Side chains at the interface of a minibinder and ribosomal protein bS20c

A helical surface that mixes positive charges with greasy side chains poses a double problem: a binder must cover the nonpolar patches while accommodating the lysines and arginines around them. The target here, small ribosomal subunit protein bS20c from diatoms (Bacillariophyta), presents such a surface to a 92-residue minibinder. All structures and binding outcomes below are computed predictions, and none has been checked by experiment.

Target sequence: MANSKSAVKRIRINKRNRLQNRFYKSSVKTLSKMFLKRLDEYKISQNPNDKFKAQILLSTLYSLIDKACKKNVFPKNQAARKKSQLALKLKNT

Starting binder: DDDDDDDDDDDDDDDDDLDDEDRRILYKIVTTLADAFINRQMYRRSGDDANSEAAERALEQVVDYARNYVKRKGVSDEVQEQVEMYFDLFLD

A model of the two together, with the target as the first chain:
């Protein structure tokens, strides 16, 4: 049933979806590492600004994970678990 | 239950077609953007309008720097598109 127009459209959609998935997965991974590093720095410095920077990253991660879930990059259960794990890390610091 | 040190194999590469240079470029850009973004958010929360405006300009300058940096490196269209998605993330 596919013709050449349908095949070209399907190829573009698949490329866009692959890039979008990579972006969200990579961004969550990288920002999570930065968040944990800021928490480690706060543990050493005891500077409230370092904790505040970690809080900003957590807020960004929440928004990013929610967007990724809306785009079907992460299942709802996985997104909720990741957010809960990150929030717990901050709480225990 | 094989608990060897096999984790340093390239398991983290399964979702990337990018070579090590491209990954390093993207990581540098993201961390630099995030640092500028954090500063902007800190000043926005504090209500310090003058420093908030300066931090906004600094974030925009980092975006311009990153755009020129990827042009000098001659990165692929895929990496270029990823960088622009990072700009969208941190500018709004």
């Amino acid at each position: 049933m596919a013709n050449s127009k349908s095949a070209v459209k399907r190829i573009r959609i698949n490329k866009r979806n692959r890039l979008q998935n990579r972006f969200y997965k990579s961004s969550v991974k990288t920002l999570s590492k930065m968040f944990l590093k800021r928490l480690d720095e706060y543990k050493i410095s005891q500077n409230p600004n370092d904790k505040f920077k970690a809080q900003i990253l957590l807020s960004t991660l929440y928004s990013l994970i929610d967007k990724a879930c809306k785009k079907n990059v992460f299942p709802k259960n996985q997104a909720a678990r990741k957010k809960s794990q990150l929030a717990l890390k901050l709480k225990n610091t | 239950d094989d608990d060897d040190d096999d984790d340093d194999d390239d398991d983290d590469d399964d979702d990337d077609d990018l070579d090590d240079e491209d990954r390093r470029i993207l990581y540098k850009i993201v961390t630099t953007l995030a640092d500028a973004f954090i500063n902007r958010q800190m000043y926005r929360r504090s209500g310090d309008d003058a420093n908030s405006e300066a931090a906004e300009r600094a974030l925009e300058q980092v975006v311009d720097y990153a755009r020129n940096y990827v042009k000098r490196k001659g990165v692929s269209d895929e990496v270029q598109e990823q960088v622009e998605m990072y700009f969208d993330l941190f500018l709004d």

At the start, binder helix 2 runs along the target's T30, M34, R38 and the stretch from N49 to L57. Helix 4 lies against the target's L19, R22, F23, S26, S27, L31 and L64. Each variant is built on and compared with the template, the best design up to that point. Substitutions always refer to the binder.

Variant 1. D15Q and D17E alter loop residues that graze target R22. In helix 2, F37Q replaces a ring resting on target I56, and M42Y a methionine against target N49, F52 and K53. The predicted binding outcome, relative to the template, is a loss. Q37 only brushes the target, and Y42 keeps just target F52. Thinner nonpolar contact along helix 2 may be responsible, though the four substitutions cannot be separated.

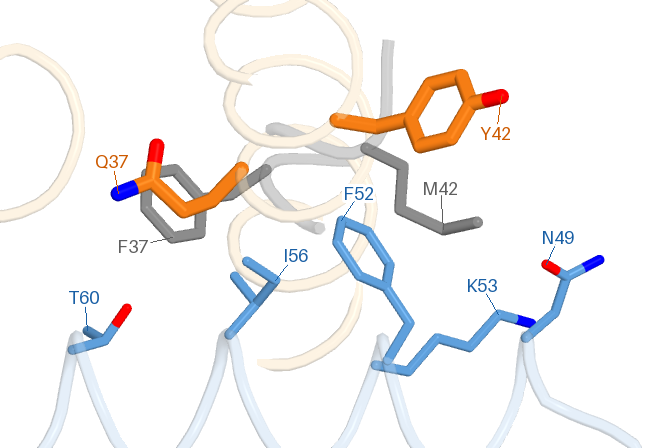
M42Y and F37Q near target N49, F52, K53, I56 and T60, with old side chains gray, new ones orange and target residues blue. Each close-up shows one of several predicted models, with close polar atoms joined by dashes; the discussion ignores those that don't recur across predictions.

Variant 2. L89F enlarges a helix 4 leucine that touches target F23 and L64. Modelled binding places this variant level with the template. The ring keeps these partners and adds target T60, but the pose shifts and binder Y86 loses its hydrogen bond to target S27. There seems to be room for an aromatic group, with no net benefit, and the template keeps its leucine.

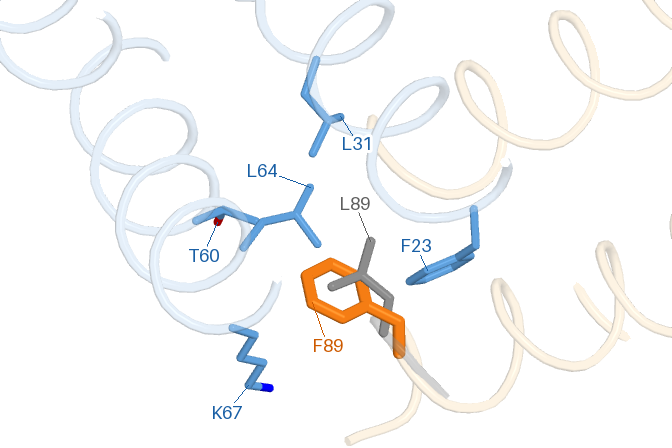
L89F among target F23, L31, T60, L64 and K67.

Variant 3. I38T and M42S shrink helix 2 residues that together cover target N49, F52, K53, I56 and L57. L89T and F90I shrink helix 4 residues against target F23, L64 and L31. The predicted effect on binding is detrimental. T38 retains only target I56 and S42 only target F52, while I90 moves from target L31 to F23 and L64. New hydrogen bonds to target K53 and K67 apparently fail to repay the lost nonpolar coverage.

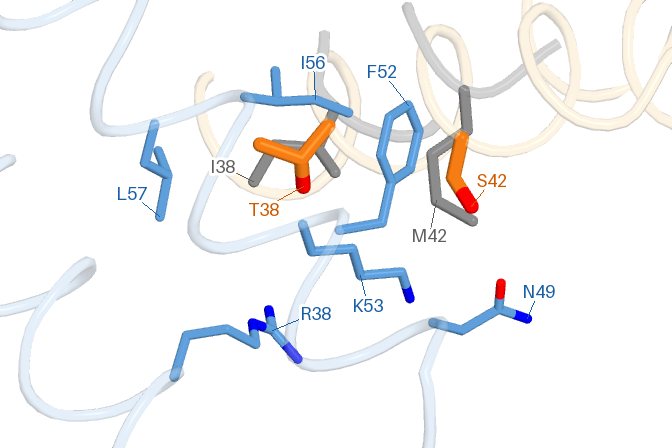
M42S and I38T beside target F52, K53, I56 and L57.

Variant 4. D35Q removes the charge paired with target R38. It comes with F37L, M42Y and L89S, at positions touching target I56, the N49/F52/K53 cluster and the F23/L64 patch, respectively. Swapping these in is expected to leave a weaker binder. The pose shifts, Q35 finds no lasting partner, S89 leaves the nonpolar patch for target K67, and binder E78 loses its salt bridge to target R22. Losses of both charge pairing and packing could contribute.

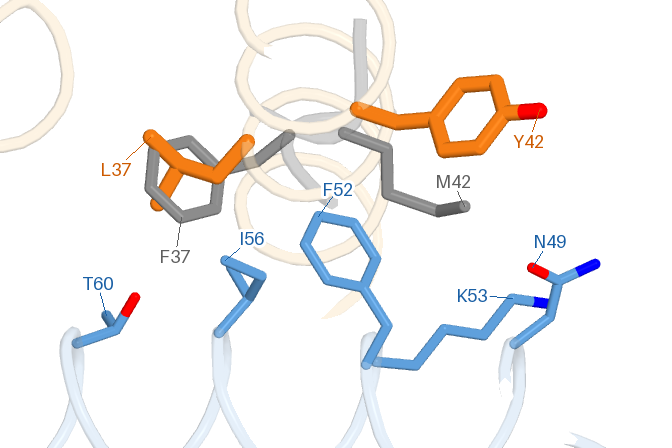
M42Y and F37L with target N49, F52, K53, I56 and T60.

Variant 5. L18F changes a loop leucine that makes only glancing contact with target R22. Against the template, the computed binding outcome is a gain. F18 has no persistent target contact; elsewhere, binder M85 gains contact with target L19, and Y86 loses its hydrogen bonds to target S26 and S27. The contacts do not readily explain the gain, which may be indirect. L18F enters the template.

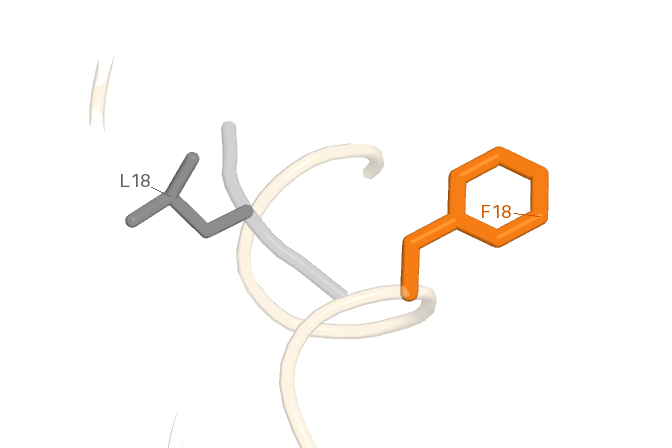
L18F, with the old binder laid onto the new pose and no target residue near enough to draw.

Variant 6. D14A changes a loop residue with no regular partner. In helix 4, E78D shortens an acid that touches target L19 and pairs with R22, M85I replaces a methionine on target L19, Q20 and F23, and L89F returns at target F23 and L64. Predicted binding puts this variant above the template. In a shifted pose, D78 pairs with target K15, I85 keeps the methionine's partners, and F89 adds target T60. Binder F18 now meets target L19, and N39 hydrogen-bonds to target K53. The combination may seat the binder better, but no single substitution can take the credit. All four are carried forward.

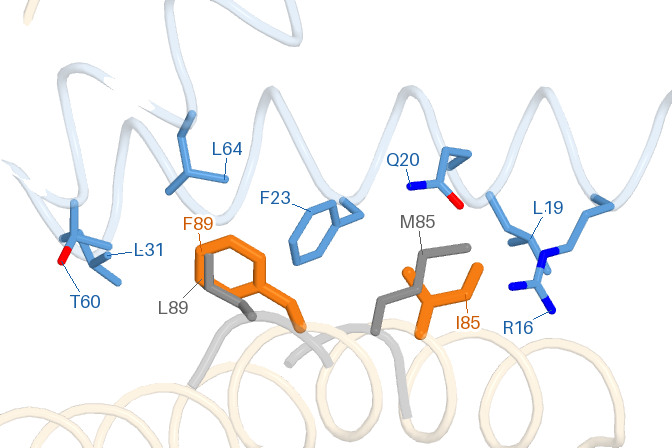
M85I and L89F with target L19, Q20, F23, T60 and L64.

Variant 7. D16N and D35N neutralize acids paired with target R22 and R38. N39G removes the side chain bonded to target K53, and Y86R replaces a tyrosine that lies on target F23 and hydrogen-bonds to S26. The modelled effect on binding is strongly detrimental. Those salt bridges and hydrogen bonds all disappear, although R86 still touches target F23. Removing acids while adding an arginine probably suits this basic surface poorly.

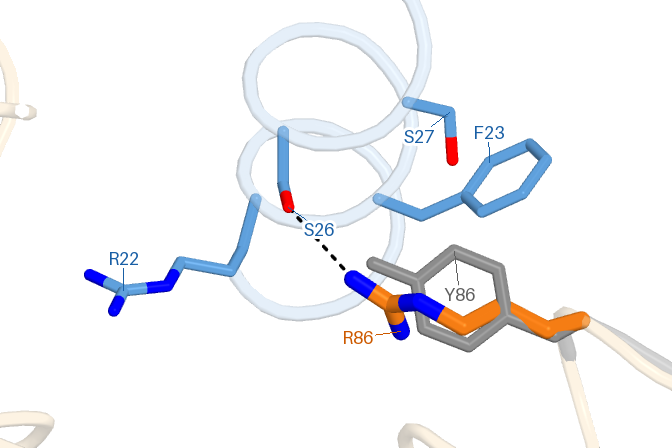
Y86R beside target R22, F23, S26 and S27.

Variant 8. D11F changes a loop residue grazing target K29, while D16T and D35F replace the partners of target R22 and R38. D78E lengthens the acid paired with target K15. Together they are predicted to make a much weaker binder. E78 keeps its salt bridge and F11 reaches target S26, but T16 and F35 engage nothing steadily, and helix 2 loses contacts with target T30 and M34. As in variant 7, suspicion falls on the missing acids at 16 and 35.

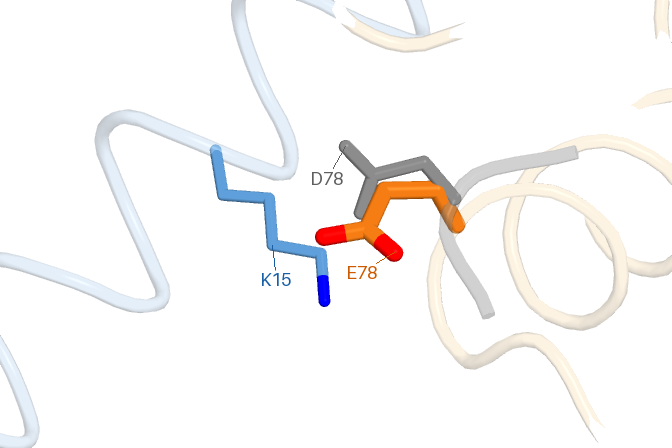
D78E next to target K15.

Variant 9. Q41E puts a charge on a helix 2 residue lying against target I56. The predicted binding outcome is a wash, and the template stands. E41 keeps that contact, presumably through the short carbon chain that glutamate shares with glutamine. It gains no salt bridge, and binder R45 loses its hydrogen bond to target S59 at no evident cost.

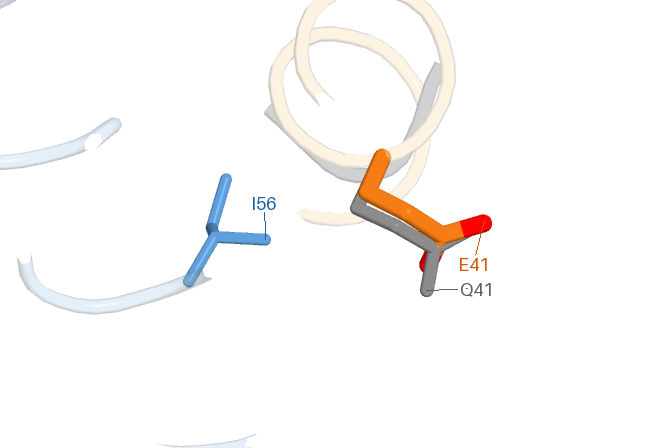
Q41E against target I56.

Variant 10. D3R changes a helix 1 residue without steady contacts, and F18Y adds a hydroxyl to the ring on target L19 and R22. I38N replaces an isoleucine against target K53 and L57, and R45E reverses a charge that lies on target F52 and I56 and bonds to S59. Computed binding ranks the variant below the template. Y18 hydrogen-bonds to target R22 but leaves L19, N38 bonds to the target backbone at K53 and L57, and E45 loses target S59. Polar bonds may be a poor trade for nonpolar contact here, since polar groups must first shed water.

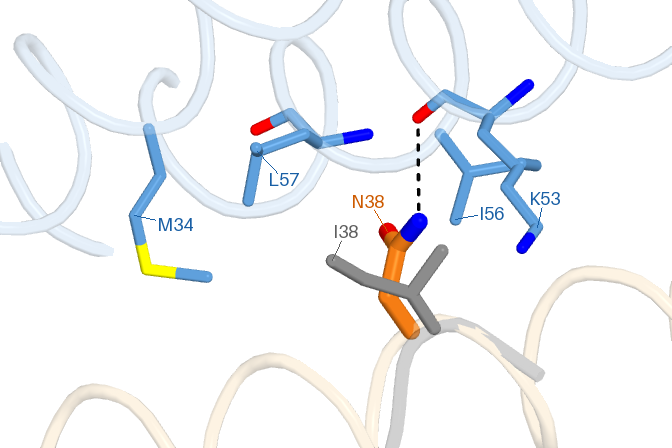
I38N near target M34, K53, I56 and L57.

Variant 11. I85V trims one carbon from the helix 4 isoleucine touching target L19, Q20 and F23. The predicted effect on binding is sharply detrimental. V85 reaches only target F23, and binder F18 also parts from target L19. Methionine and isoleucine can each span this patch, so the likely problem is that valine is too short.

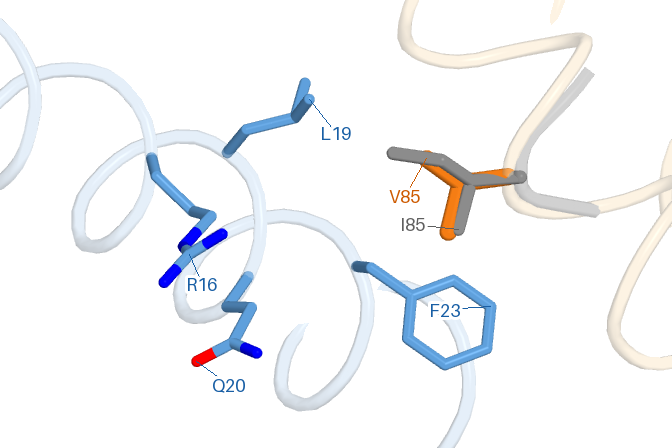
I85V facing target R16, L19, Q20 and F23.

Variant 12. D6S changes a residue brushing target R81, and F18Y again alters the ring on target L19 and R22. E81D shortens an acid that pairs with target K15 and touches L19, while F89W enlarges the ring on target F23, T60 and L64. The resulting binder is expected to be far weaker. W89 keeps its partners and D81 its salt bridge, but neither D81 nor Y18 holds target L19, and Y18 only skims target R22. Uncovering that leucine is one possible cause, and the bulk of tryptophan is another.

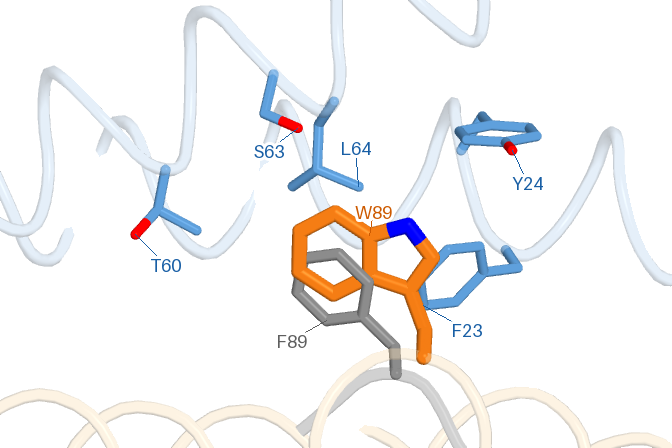
F89W among target F23, Y24, T60, S63 and L64.

Variant 13. D92Q neutralizes the side chain of the binder's last residue, which has no stable contact. Compared with the template, the modelled binding outcome is essentially unchanged, and the substitution is not kept. Q92 merely grazes target K67, which suggests a peripheral position. Binder F18 loses target L19 here too, so that contact alone seems dispensable.

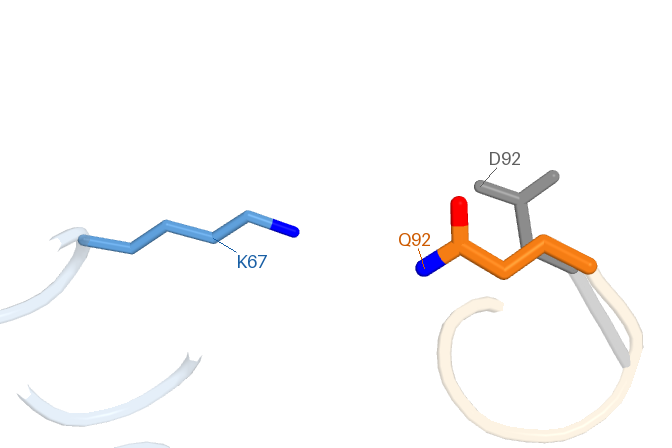
D92Q near target K67.

Variant 14. Q82I replaces a helix 4 glutamine that lies against target L19 and R22 and hydrogen-bonds to the backbone of L19. Predicted binding places it far below the template. I82 touches target F23 instead, and contacts along helix 2 rearrange. An isoleucine side chain cannot make the backbone hydrogen bond, which may help to position helix 4.

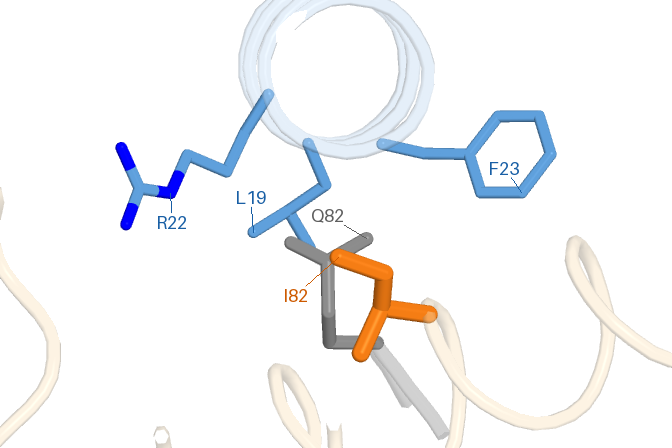
Q82I with target L19, R22 and F23.

Variant 15. D12P and D15R change loop residues, the first without a partner and the second grazing target K25. R45P replaces the arginine on target F52, I56 and S59, and Y86W the tyrosine on target F23 and S26. The computed effect on binding is severely detrimental. The pose shifts, P45 loses its hold on the target, W86 moves to target S27, and binder D78 loses its salt bridge to target K15. Proline may distort helix 2, though the other substitutions could share the blame.

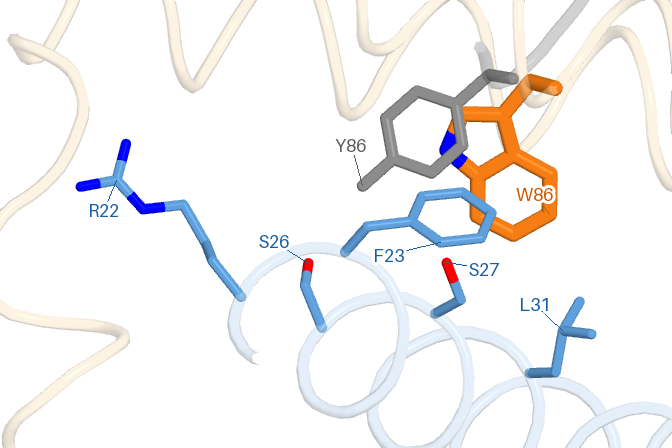
Y86W near target R22, F23, S26, S27 and L31.

Variant 16. D15L makes a nonpolar residue of the loop aspartate that just reaches target K25. Swapping it in is predicted to weaken the binder. L15 settles against target R22 and S26, but the pose shifts: binder D78 trades target K15 for R22, and binder F18 and E81 leave target L19. The new loop contacts seem to come at the expense of helix 4's placement, and the template keeps its aspartate.

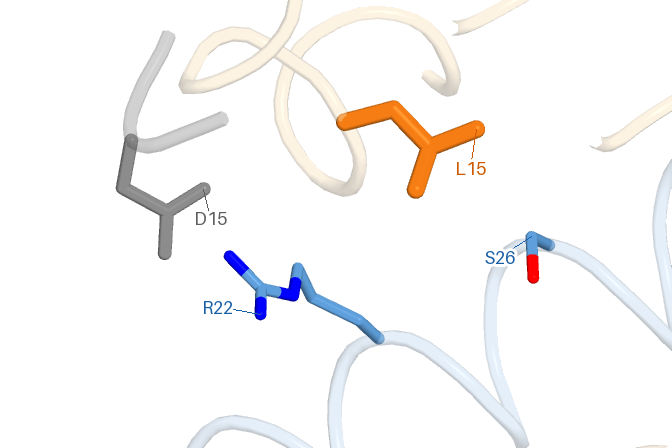
D15L near target R22 and S26, with the old binder laid onto the new pose.

Variant 17. Q82R puts a long, basic side chain in place of the glutamine that touches target L19 and R22 and bonds to the L19 backbone. The predicted binding outcome is a loss against the template. R82 lies against target R22 and F23 and hydrogen-bonds to target S26, but the backbone bond is gone. Its charge also sits close to that of target R22, so repulsion may add to the cost.

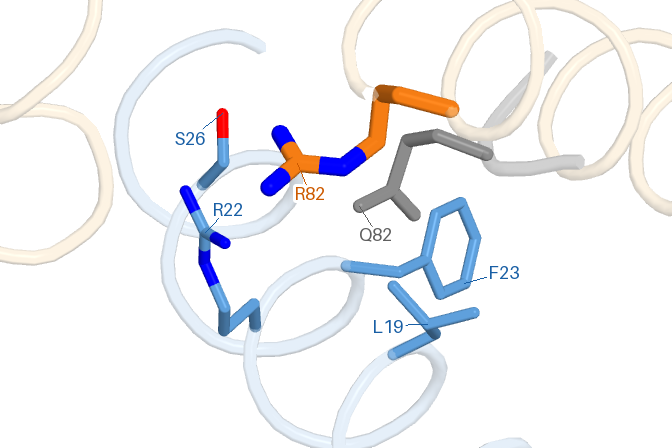
Q82R with target L19, R22, F23 and S26.

Variant 18. Q82Y tries an aromatic ring in place of the same glutamine, against target L19 and R22. Modelled binding puts it far below the template. Y82 covers target L19, R22 and F23 yet lacks the backbone hydrogen bond, and binder E81 and I85 lose target K15 and Q20, respectively. Every replacement tried at 82 forfeits that bond, suggesting that glutamine's precise fit matters more than added surface.

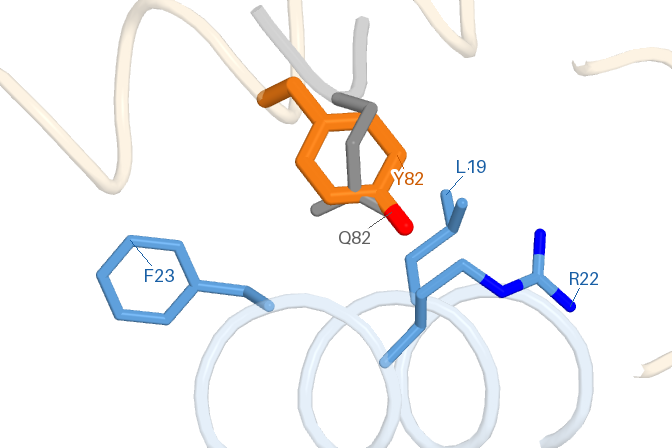
Q82Y against target L19, R22 and F23.

Variant 19. V30T exchanges a methyl for a hydroxyl on the helix 2 valine that touches target T30. The predicted effect on binding is neutral. The new threonine keeps that contact, probably because it has nearly the same branched shape as valine. The template remains as it is.

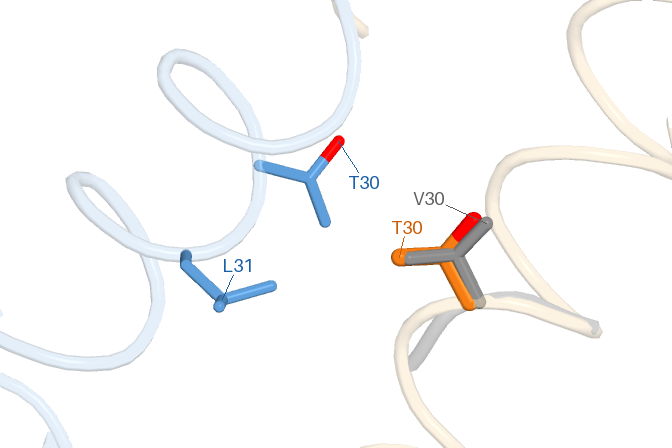
V30T beside target T30 and L31.

The best design overall is variant 6, which carries D14A, L18F, E78D, M85I and L89F. It has a confidently modelled interface and is predicted to bind better than the starting design.

Final binder: DDDDDDDDDDDDDADDDFDDEDRRILYKIVTTLADAFINRQMYRRSGDDANSEAAERALEQVVDYARNYVKRKGVSDDVQEQVEIYFDFFLD

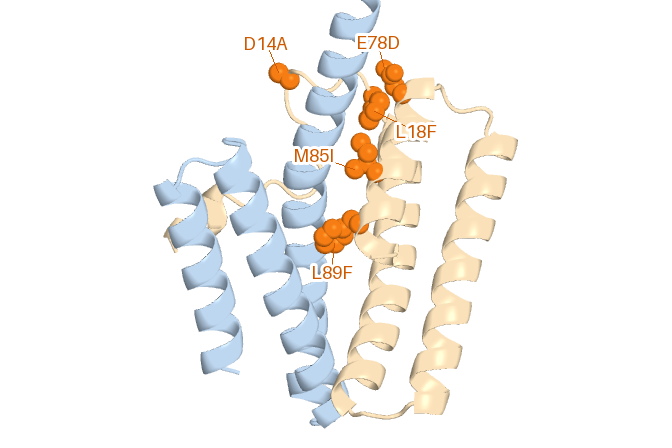
The final complex, with the target pale blue, the binder pale orange and side chains that differ from the start shown as orange spheres.

The predictions favor a binder that fits closely around target L19 and F23. The clearest evidence comes from single substitutions: binder position 82 prefers glutamine, which bonds to the target backbone, over isoleucine, arginine or tyrosine, and position 85 needs a nonpolar side chain longer than valine. Phenylalanine is favored over leucine at 18, whereas either serves at 89 against target F23 and L64.

Evidence from combined substitutions is less certain. It favors nonpolar residues at binder positions 37, 38 and 42 along the target's F52 to T60 stretch, arginine at 45 and tyrosine at 86. It also favors acids where they meet a charge: binder 16 with target R22, 35 with target R38, and 78 and 81 with target K15. Positions 30, 41 and 92 tolerate the conservative changes tried. The changes to avoid are stripping paired acids, making the nonpolar contacts small or polar, placing a positive charge beside target R22, and adding bulk that disturbs the seating of helix 4.